Designing a nanobody against a Sphingobacterium DUF4905 protein

The target was a DUF4905 domain-containing protein from Sphingobacterium.

Target sequence: MNTFAMSKYTISSAFSQTFRFPIWKIEVDEHSKLLAIECRDPETTLPYITVMGFDGTIKLDHYLLPEKEWTLAAIQKEVVVLRKVSENSPVSPGVWVLNHEIPNTDFLFHQYQYIGILNGYIQIRPQHITSGFEQYFSLVSNQISTRIDSEIKPFDNNIVFPLEFNGQKPVFLLHYKNEDLWISKSGPNFLWSFHEKQDEKYNIRLLISNKNEILDEAMIIRNLELKLVQIYFQIGCQIFLLTHNKREFVSYLV

Starting nanobody sequence: AVQLQASGGGFVQPGGSLRLSCAASGFTSNNPTIGWFRQAPGKEREFVSAILWGSGSTYYADSVKGRFTISRDNSKNTVYLQMNSLRAEDTATYYCAAFSGWPVALPHFSFYDYWGQGTQVTVSS

Predicted starting complex, target first:
Amino acid sequence: MNTFAMSKYTISSAFSQTFRFPIWKIEVDEHSKLLAIECRDPETTLPYITVMGFDGTIKLDHYLLPEKEWTLAAIQKEVVVLRKVSENSPVSPGVWVLNHEIPNTDFLFHQYQYIGILNGYIQIRPQHITSGFEQYFSLVSNQISTRIDSEIKPFDNNIVFPLEFNGQKPVFLLHYKNEDLWISKSGPNFLWSFHEKQDEKYNIRLLISNKNEILDEAMIIRNLELKLVQIYFQIGCQIFLLTHNKREFVSYLV
Amino acid sequence: AVQLQASGGGFVQPGGSLRLSCAASGFTSNNPTIGWFRQAPGKEREFVSAILWGSGSTYYADSVKGRFTISRDNSKNTVYLQMNSLRAEDTATYYCAAFSGWPVALPHFSFYDYWGQGTQVTVSS
Repeated sequence: MNTFAMSKYTISSAFSQTFRFPIWKIEVDEHSKLLAIECRDPETTLPYITVMGFDGTIKLDHYLLPEKEWTLAAIQKEVVVLRKVSENSPVSPGVWVLNHEIPNTDFLFHQYQYIGILNGYIQIRPQHITSGFEQYFSLVSNQISTRIDSEIKPFDNNIVFPLEFNGQKPVFLLHYKNEDLWISKSGPNFLWSFHEKQDEKYNIRLLISNKNEILDEAMIIRNLELKLVQIYFQIGCQIFLLTHNKREFVSYLV
Repeated sequence: AVQLQASGGGFVQPGGSLRLSCAASGFTSNNPTIGWFRQAPGKEREFVSAILWGSGSTYYADSVKGRFTISRDNSKNTVYLQMNSLRAEDTATYYCAAFSGWPVALPHFSFYDYWGQGTQVTVSS
């Protein structure tokens, strides 16, 4: 085997996707490598759901929801979980289990409120109950029960965000003219990110380093009108970025 | 499961101060968003403030900028809302809310998947 293809630490594009409408919310299933993305038409406020793989493959494309009160709550395997929202109450009845693989297998529960998601279950509560009395909708059996196996764990994603670096800037970064500096890790290496101003716009630079030196670098977004408040979120060795207009969704392998 | 417990409400005179607490647990993200909303009788929920837990980035509604400060205490898994220079129009039930995904639409209540019970703040002479 050739042990040195020399791309071992290469920052490489995973996908770049432009959405018709601004992204409102993103939910993740790290285990199935799926993203659920809620966009909203600025004129109608109606939500659209897209499901895509971490490789950019579209599984559900711009699926229109019938009411502005529906919003994305979770994704797990073949299902997207939607919940209703109300401006007059923090909890509103309505849970919709949308199957993004098999049409006409949805479940809609008008009498329940969404509480949370577990591995293989949606945690729900009957409407008009403000605490306790949780029930569980099985994503496998499609049955509601009042009890589940005590070994059932929360549905977890290991989502990591870069954090502002407030220490002494490493020597190998000193020649960059950055106003901000953000840090996270990819395996044994450090990921550094920051905005660079150019011609009244901003670019985002990403660097991979060890303790002593830069191993790779790339300009991962160009020509932003405004700085991003949060540059990316990270799952394993993949980062995900959304531009300030919330329509360009970009991902890199790191 | 995500758990949110809001506390610290009370009765206070105009110009006074209160500190609200939101005990938050059960997140798997290093940077969940914790936000405060408030609702006065007959009005819609209003965004007050938000903090990204890990990065410490903070956001404020214009109506509270300069008077309210959101902060966190990692050792107690608690977010605080320090409310100074309180006014009668700050009277409301205050709710803490959370989202563990990417912080895209912070001021909109539908962004937040988890909600605590409210705590009453009353500002009156």

Every structure and binding effect described here was predicted by computer, not measured.

Round 1. Given the replacement of asparagine 30 with isoleucine in the binder's CDR1, the model expected greatly diminished binding. Asn30 had rested against target Val160 and formed a hydrogen bond with the backbone of target Phe161, whereas the variant could not be placed on the target with confidence. An isoleucine side chain cannot form hydrogen bonds, so the loop may have lost a polar anchor. The starting design remained the baseline.

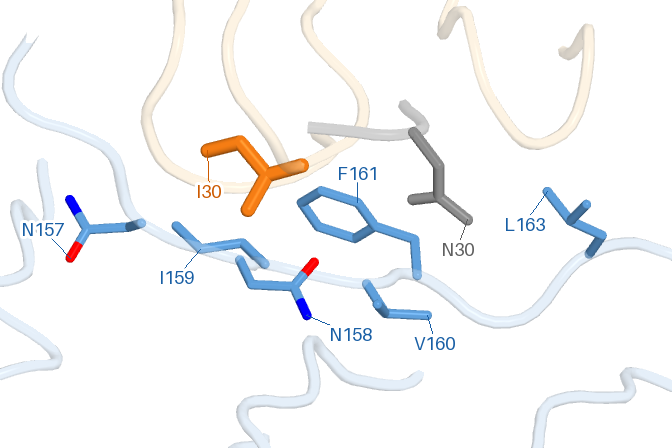
Asparagine 30 (gray) to isoleucine (orange), overlaid on the earlier pose, with target residues including Val160 and Phe161 in blue. In every panel, a dashed line is a polar contact in that particular model; the text goes by what most predictions agree on, which may be fewer bonds.

Round 2. The CDR2 variant leucine 52 to aspartate was predicted to be a far worse binder than the baseline. Leu52 had only grazed target Gln230, and no reliable binding pose emerged with aspartate. So light a contact did not explain so large a loss, although a charge may have been costly in a partly sheltered spot or may have disturbed the binder's own loops. Leucine stayed.

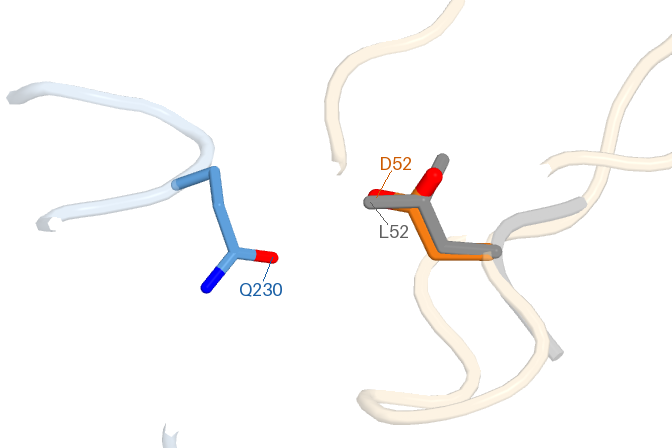
Leucine 52 to aspartate, overlaid on the earlier pose beside target Gln230.

Round 3. In silico, changing phenylalanine 109 to histidine in CDR3 left affinity about the same. Phe109 had lain along the target loop of Val85, Ser86 and Glu87. Histidine touched only Glu87 but also hydrogen-bonded to it, while elsewhere binder Trp102 lost contact with target Leu241. The new polar interaction plausibly offset the reduced packing, and the replacement was not kept.

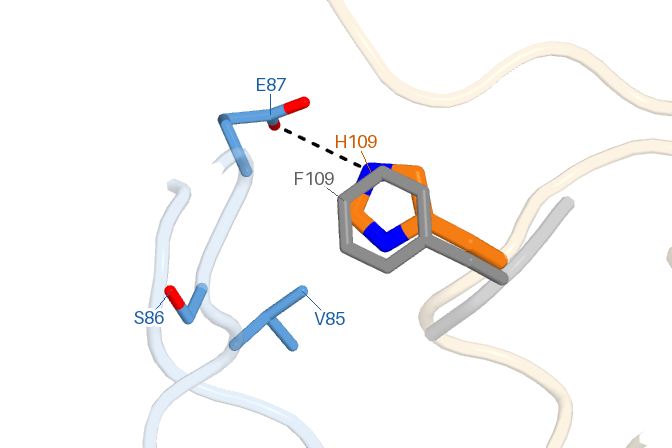
Phenylalanine 109 to histidine, with target Val85, Ser86 and Glu87.

Round 4. With serine 29 changed to tyrosine in CDR1, the model expected weaker binding. Ser29 had just brushed target Ile159 and Phe161, while the larger tyrosine packed against target Asn157 and Ile159. The added packing did not account for the decline; one possibility was that a bulky ring strained the loop next to binder Asn30. The baseline was unchanged.

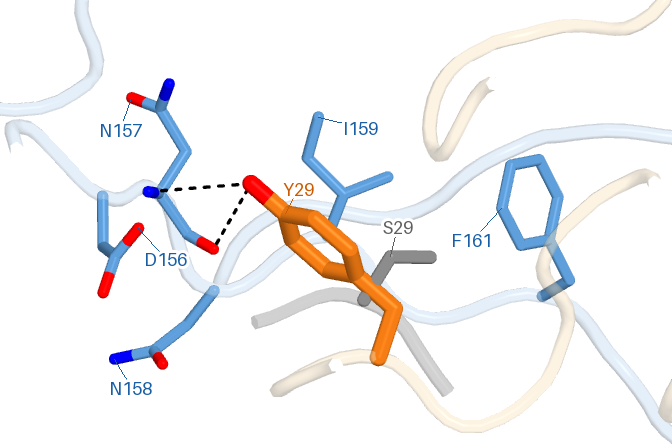
Serine 29 to tyrosine, with target Asn157, Ile159 and Phe161.

Round 5. The CDR3 variant tyrosine 112 to isoleucine was modelled as a much poorer binder than the baseline. Tyr112 had used its backbone to hydrogen-bond to target Arg83, and the variant gave no trustworthy complex. Isoleucine has the same backbone groups, so that bond alone could not explain the result. The aromatic ring may have supported the shape of CDR3 in a way that a beta-branched side chain could not. Tyrosine was retained.

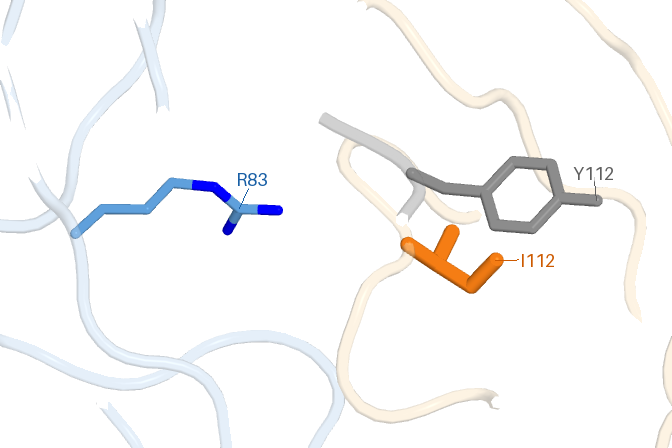
Tyrosine 112 to isoleucine, with target Arg83.

Round 6. Changing tyrosine 59 to histidine in CDR2 made little difference to computed affinity. Both rings lay against target Val229, which suggested that the smaller, more polar one covered this hydrophobic side chain adequately. The baseline kept its tyrosine.

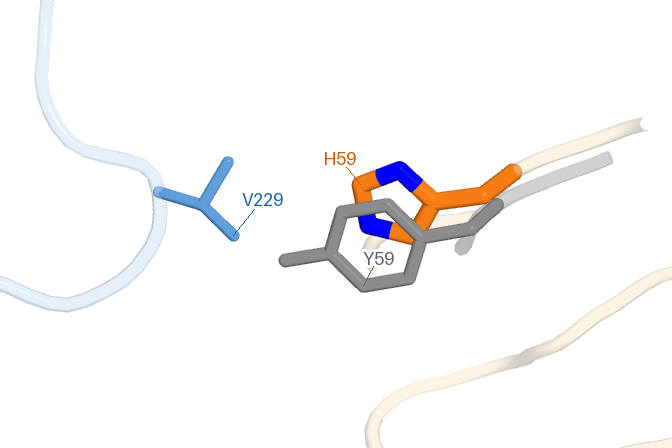
Tyrosine 59 to histidine, with target Val229.

Round 7. Given phenylalanine 99 to glutamate in CDR3, the model expected essentially unaltered binding. Phe99 had packed against target Lys25. Glutamate gave up that contact and put a negative charge near target Glu27, and binder Pro103 lost its contact with target Gln230. These changes looked unfavorable, so their small effect suggested that position 99 contributed little. The replacement was not adopted.

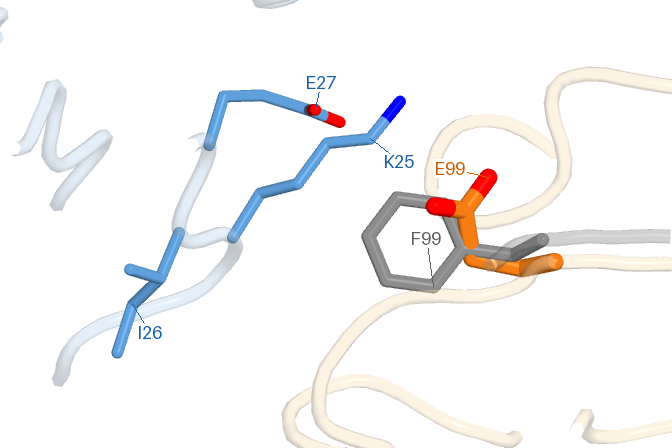
Phenylalanine 99 to glutamate, with target Lys25, Ile26 and Glu27.

Round 8. The CDR1 variant asparagine 30 to methionine was predicted to bind far less well than the baseline. Where asparagine had touched target Val160 and bonded to the backbone of target Phe161, methionine yielded no dependable pose. Flexible methionine had now fared like branched isoleucine, which pointed to the missing amide as the likely common cause. Asn30 stayed in place.

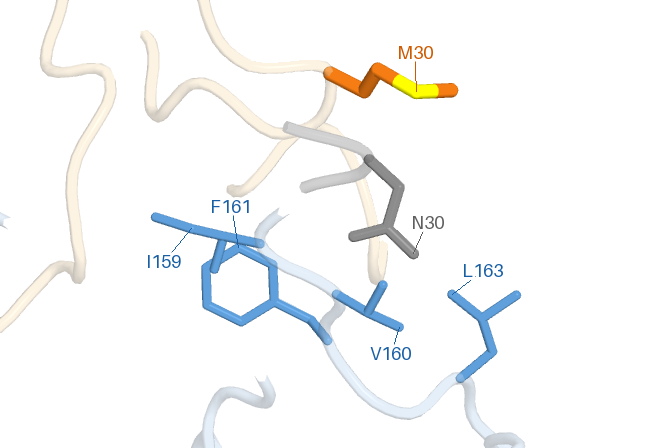
Asparagine 30 to methionine, with target Ile159, Val160, Phe161 and Leu163.

Round 9. In silico, changing serine 55 to methionine in CDR2 did not appreciably alter affinity. Serine had contacted target Trp182, and methionine kept that contact while reaching target Val229 and Gln230. The cost of ordering a long, flexible side chain may have cancelled the extra packing. The baseline again stood.

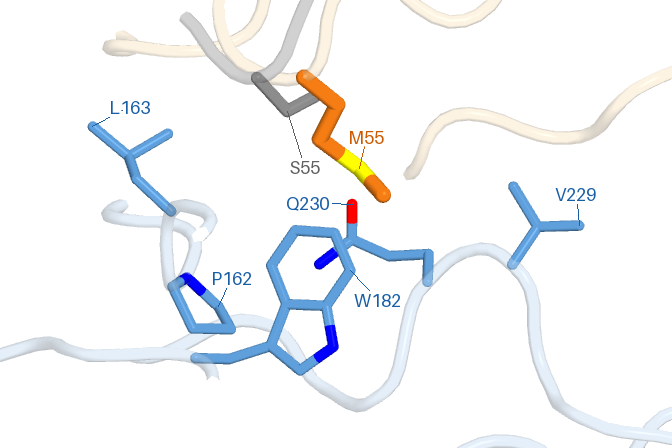
Serine 55 to methionine, with target Trp182, Val229 and Gln230.

Round 10. With phenylalanine 99 changed to tryptophan in CDR3, the model expected much the same binding. The larger ring preserved the contact with target Lys25 and extended to target Glu27, while binder Ser110 gained contact with target Thr71. Both an acid and a larger aromatic had now been tolerated, supporting the view that this position was permissive. Phenylalanine was kept.

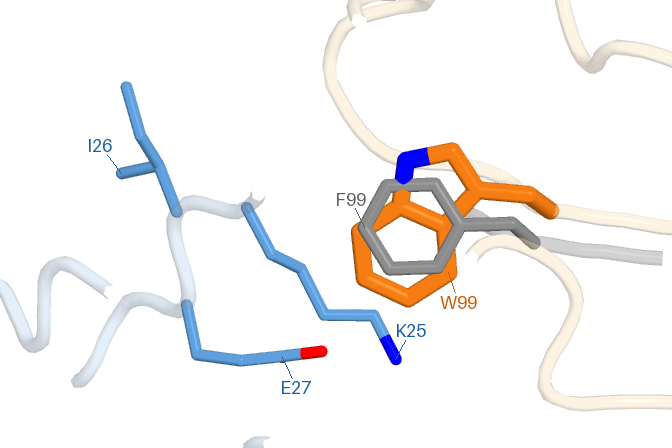
Phenylalanine 99 to tryptophan, with target Lys25, Ile26 and Glu27.

Round 11. The CDR3 variant phenylalanine 111 to leucine was predicted to be a better binder than the baseline. Phe111 had only skimmed target Trp24 and Lys25, whereas leucine settled against Lys25, whose long hydrocarbon stem can suit an aliphatic partner. Binder Ser110 gained contact with target Thr71, while binder Trp102 and Pro103 lost theirs with target Leu241 and Gln230, respectively. The smaller side chain may have let the loop seat more comfortably. This variant became the baseline.

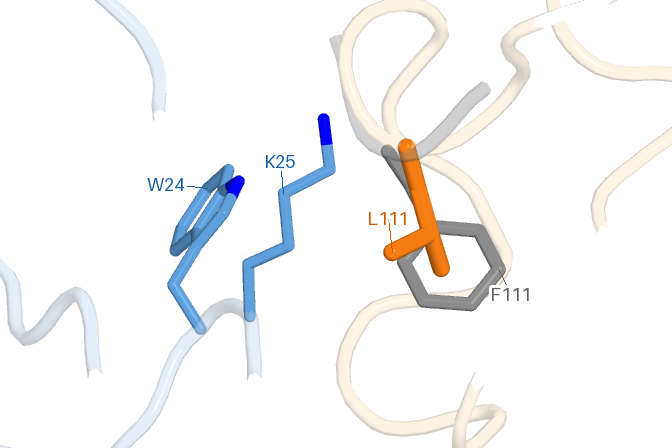
Phenylalanine 111 to leucine, with target Trp24 and Lys25.

Round 12. Changing tryptophan 102 to tyrosine in CDR3 raised computed affinity over the Leu111 baseline. Trp102 had sat among target Phe161, Gln230, Ile231, Tyr232, Phe233 and Leu242. Tyrosine still packed against Gln230, Tyr232, Phe233 and Leu242, and added hydrogen bonds to the target backbone at Gln230, Ile231 and Leu242. Binder Pro103 also regained contact with target Gln230. This largely hydrophobic pocket apparently rewarded a ring that could also satisfy its backbone polar groups. Tyr102 joined Leu111 in the baseline.

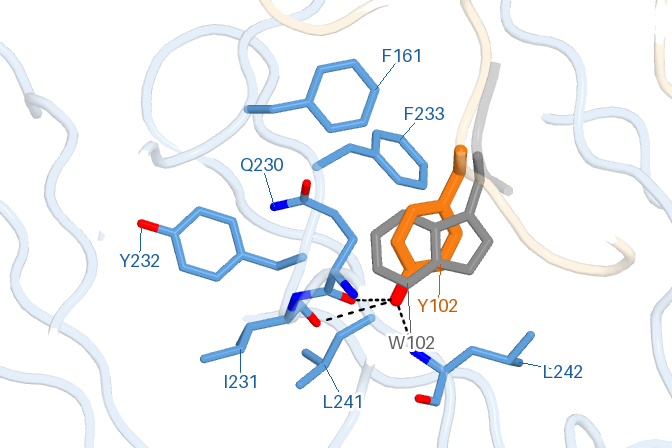
Tryptophan 102 to tyrosine, with target Gln230, Ile231, Tyr232, Phe233 and Leu242.

Round 13. Given tyrosine 102 to leucine in CDR3, the model expected sharply diminished binding. Leucine still touched target Phe233 and Leu242, but lost tyrosine's hydrogen bonds and its packing against target Gln230 and Tyr232. The backbone of binder Val104 also lost its hydrogen bond to target Lys246. Hydrophobicity alone seemed insufficient here, although this replacement removed ring and hydroxyl together and could not separate their roles. Tyrosine stayed.

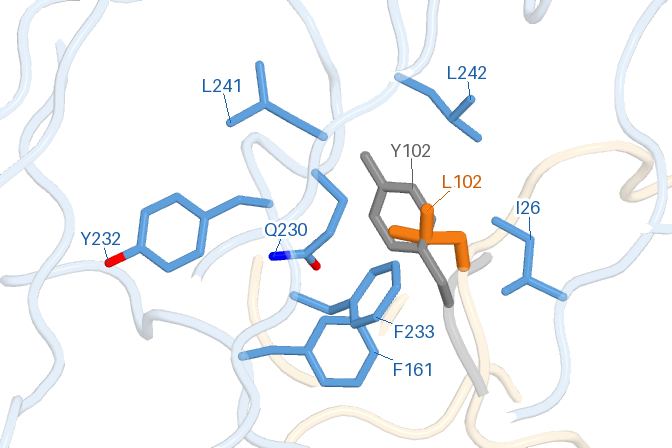
Tyrosine 102 to leucine, with target Gln230, Tyr232, Phe233 and Leu242.

Round 14. The CDR3 variant serine 110 to isoleucine was modelled as about as good a binder as the baseline. Isoleucine kept serine's backbone hydrogen bond to target Lys25 and its contact with target Val85, but lost the hydrogen bonds to target Trp24 and Arg83 and the contact with target Thr71. It packed instead against target Trp24 and Arg40. In the binder's framework, Gln39 gained a hydrogen bond to the target backbone at Glu87, as did Arg45 at Ser86 and Ser89. Gains and losses apparently balanced, and serine was retained.

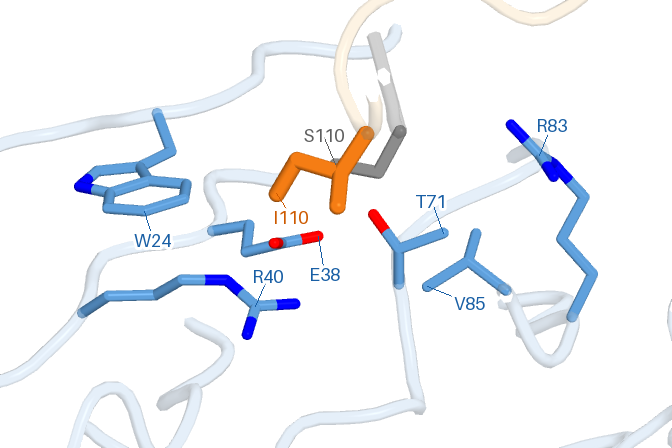
Serine 110 to isoleucine, with target Trp24, Arg40, Thr71, Arg83 and Val85.

The best design overall came from round 12 and combined phenylalanine 111 to leucine with tryptophan 102 to tyrosine. It was predicted to bind far better than the starting nanobody, and its interface was modelled with moderate confidence.

Final nanobody sequence: AVQLQASGGGFVQPGGSLRLSCAASGFTSNNPTIGWFRQAPGKEREFVSAILWGSGSTYYADSVKGRFTISRDNSKNTVYLQMNSLRAEDTATYYCAAFSGYPVALPHFSLYDYWGQGTQVTVSS

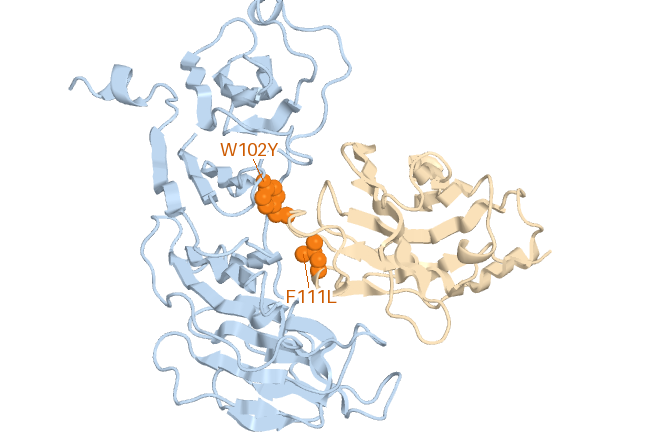
The final complex, with the target in pale blue, the binder in pale orange, and the binder's Tyr102 and Leu111 side chains as orange spheres.

For this target, the predictions favored an interface carried mainly by CDR3. At binder position 102 they preferred tyrosine, which combined aromatic packing near target Phe233 and Leu242 with hydrogen bonds to the target backbone. At position 111 they preferred leucine, lying against target Lys25, to phenylalanine. Around these, binder Val104, Ala105 and His108 covered target Trp24, and binder Asp113 formed a salt bridge with target Arg83, though none of these was varied. In CDR1 they favored asparagine at position 30, where it could bond to the backbone of target Phe161.

Binder positions 55, 59, 99, 109 and 110 tolerated the replacements tried without a clear predicted gain, even when contacts were added. The predictions argued against hydrophobic replacements of Asn30, a bulky ring in place of Ser29, an acid in place of Leu52, and aliphatic side chains in place of Tyr102 or Tyr112.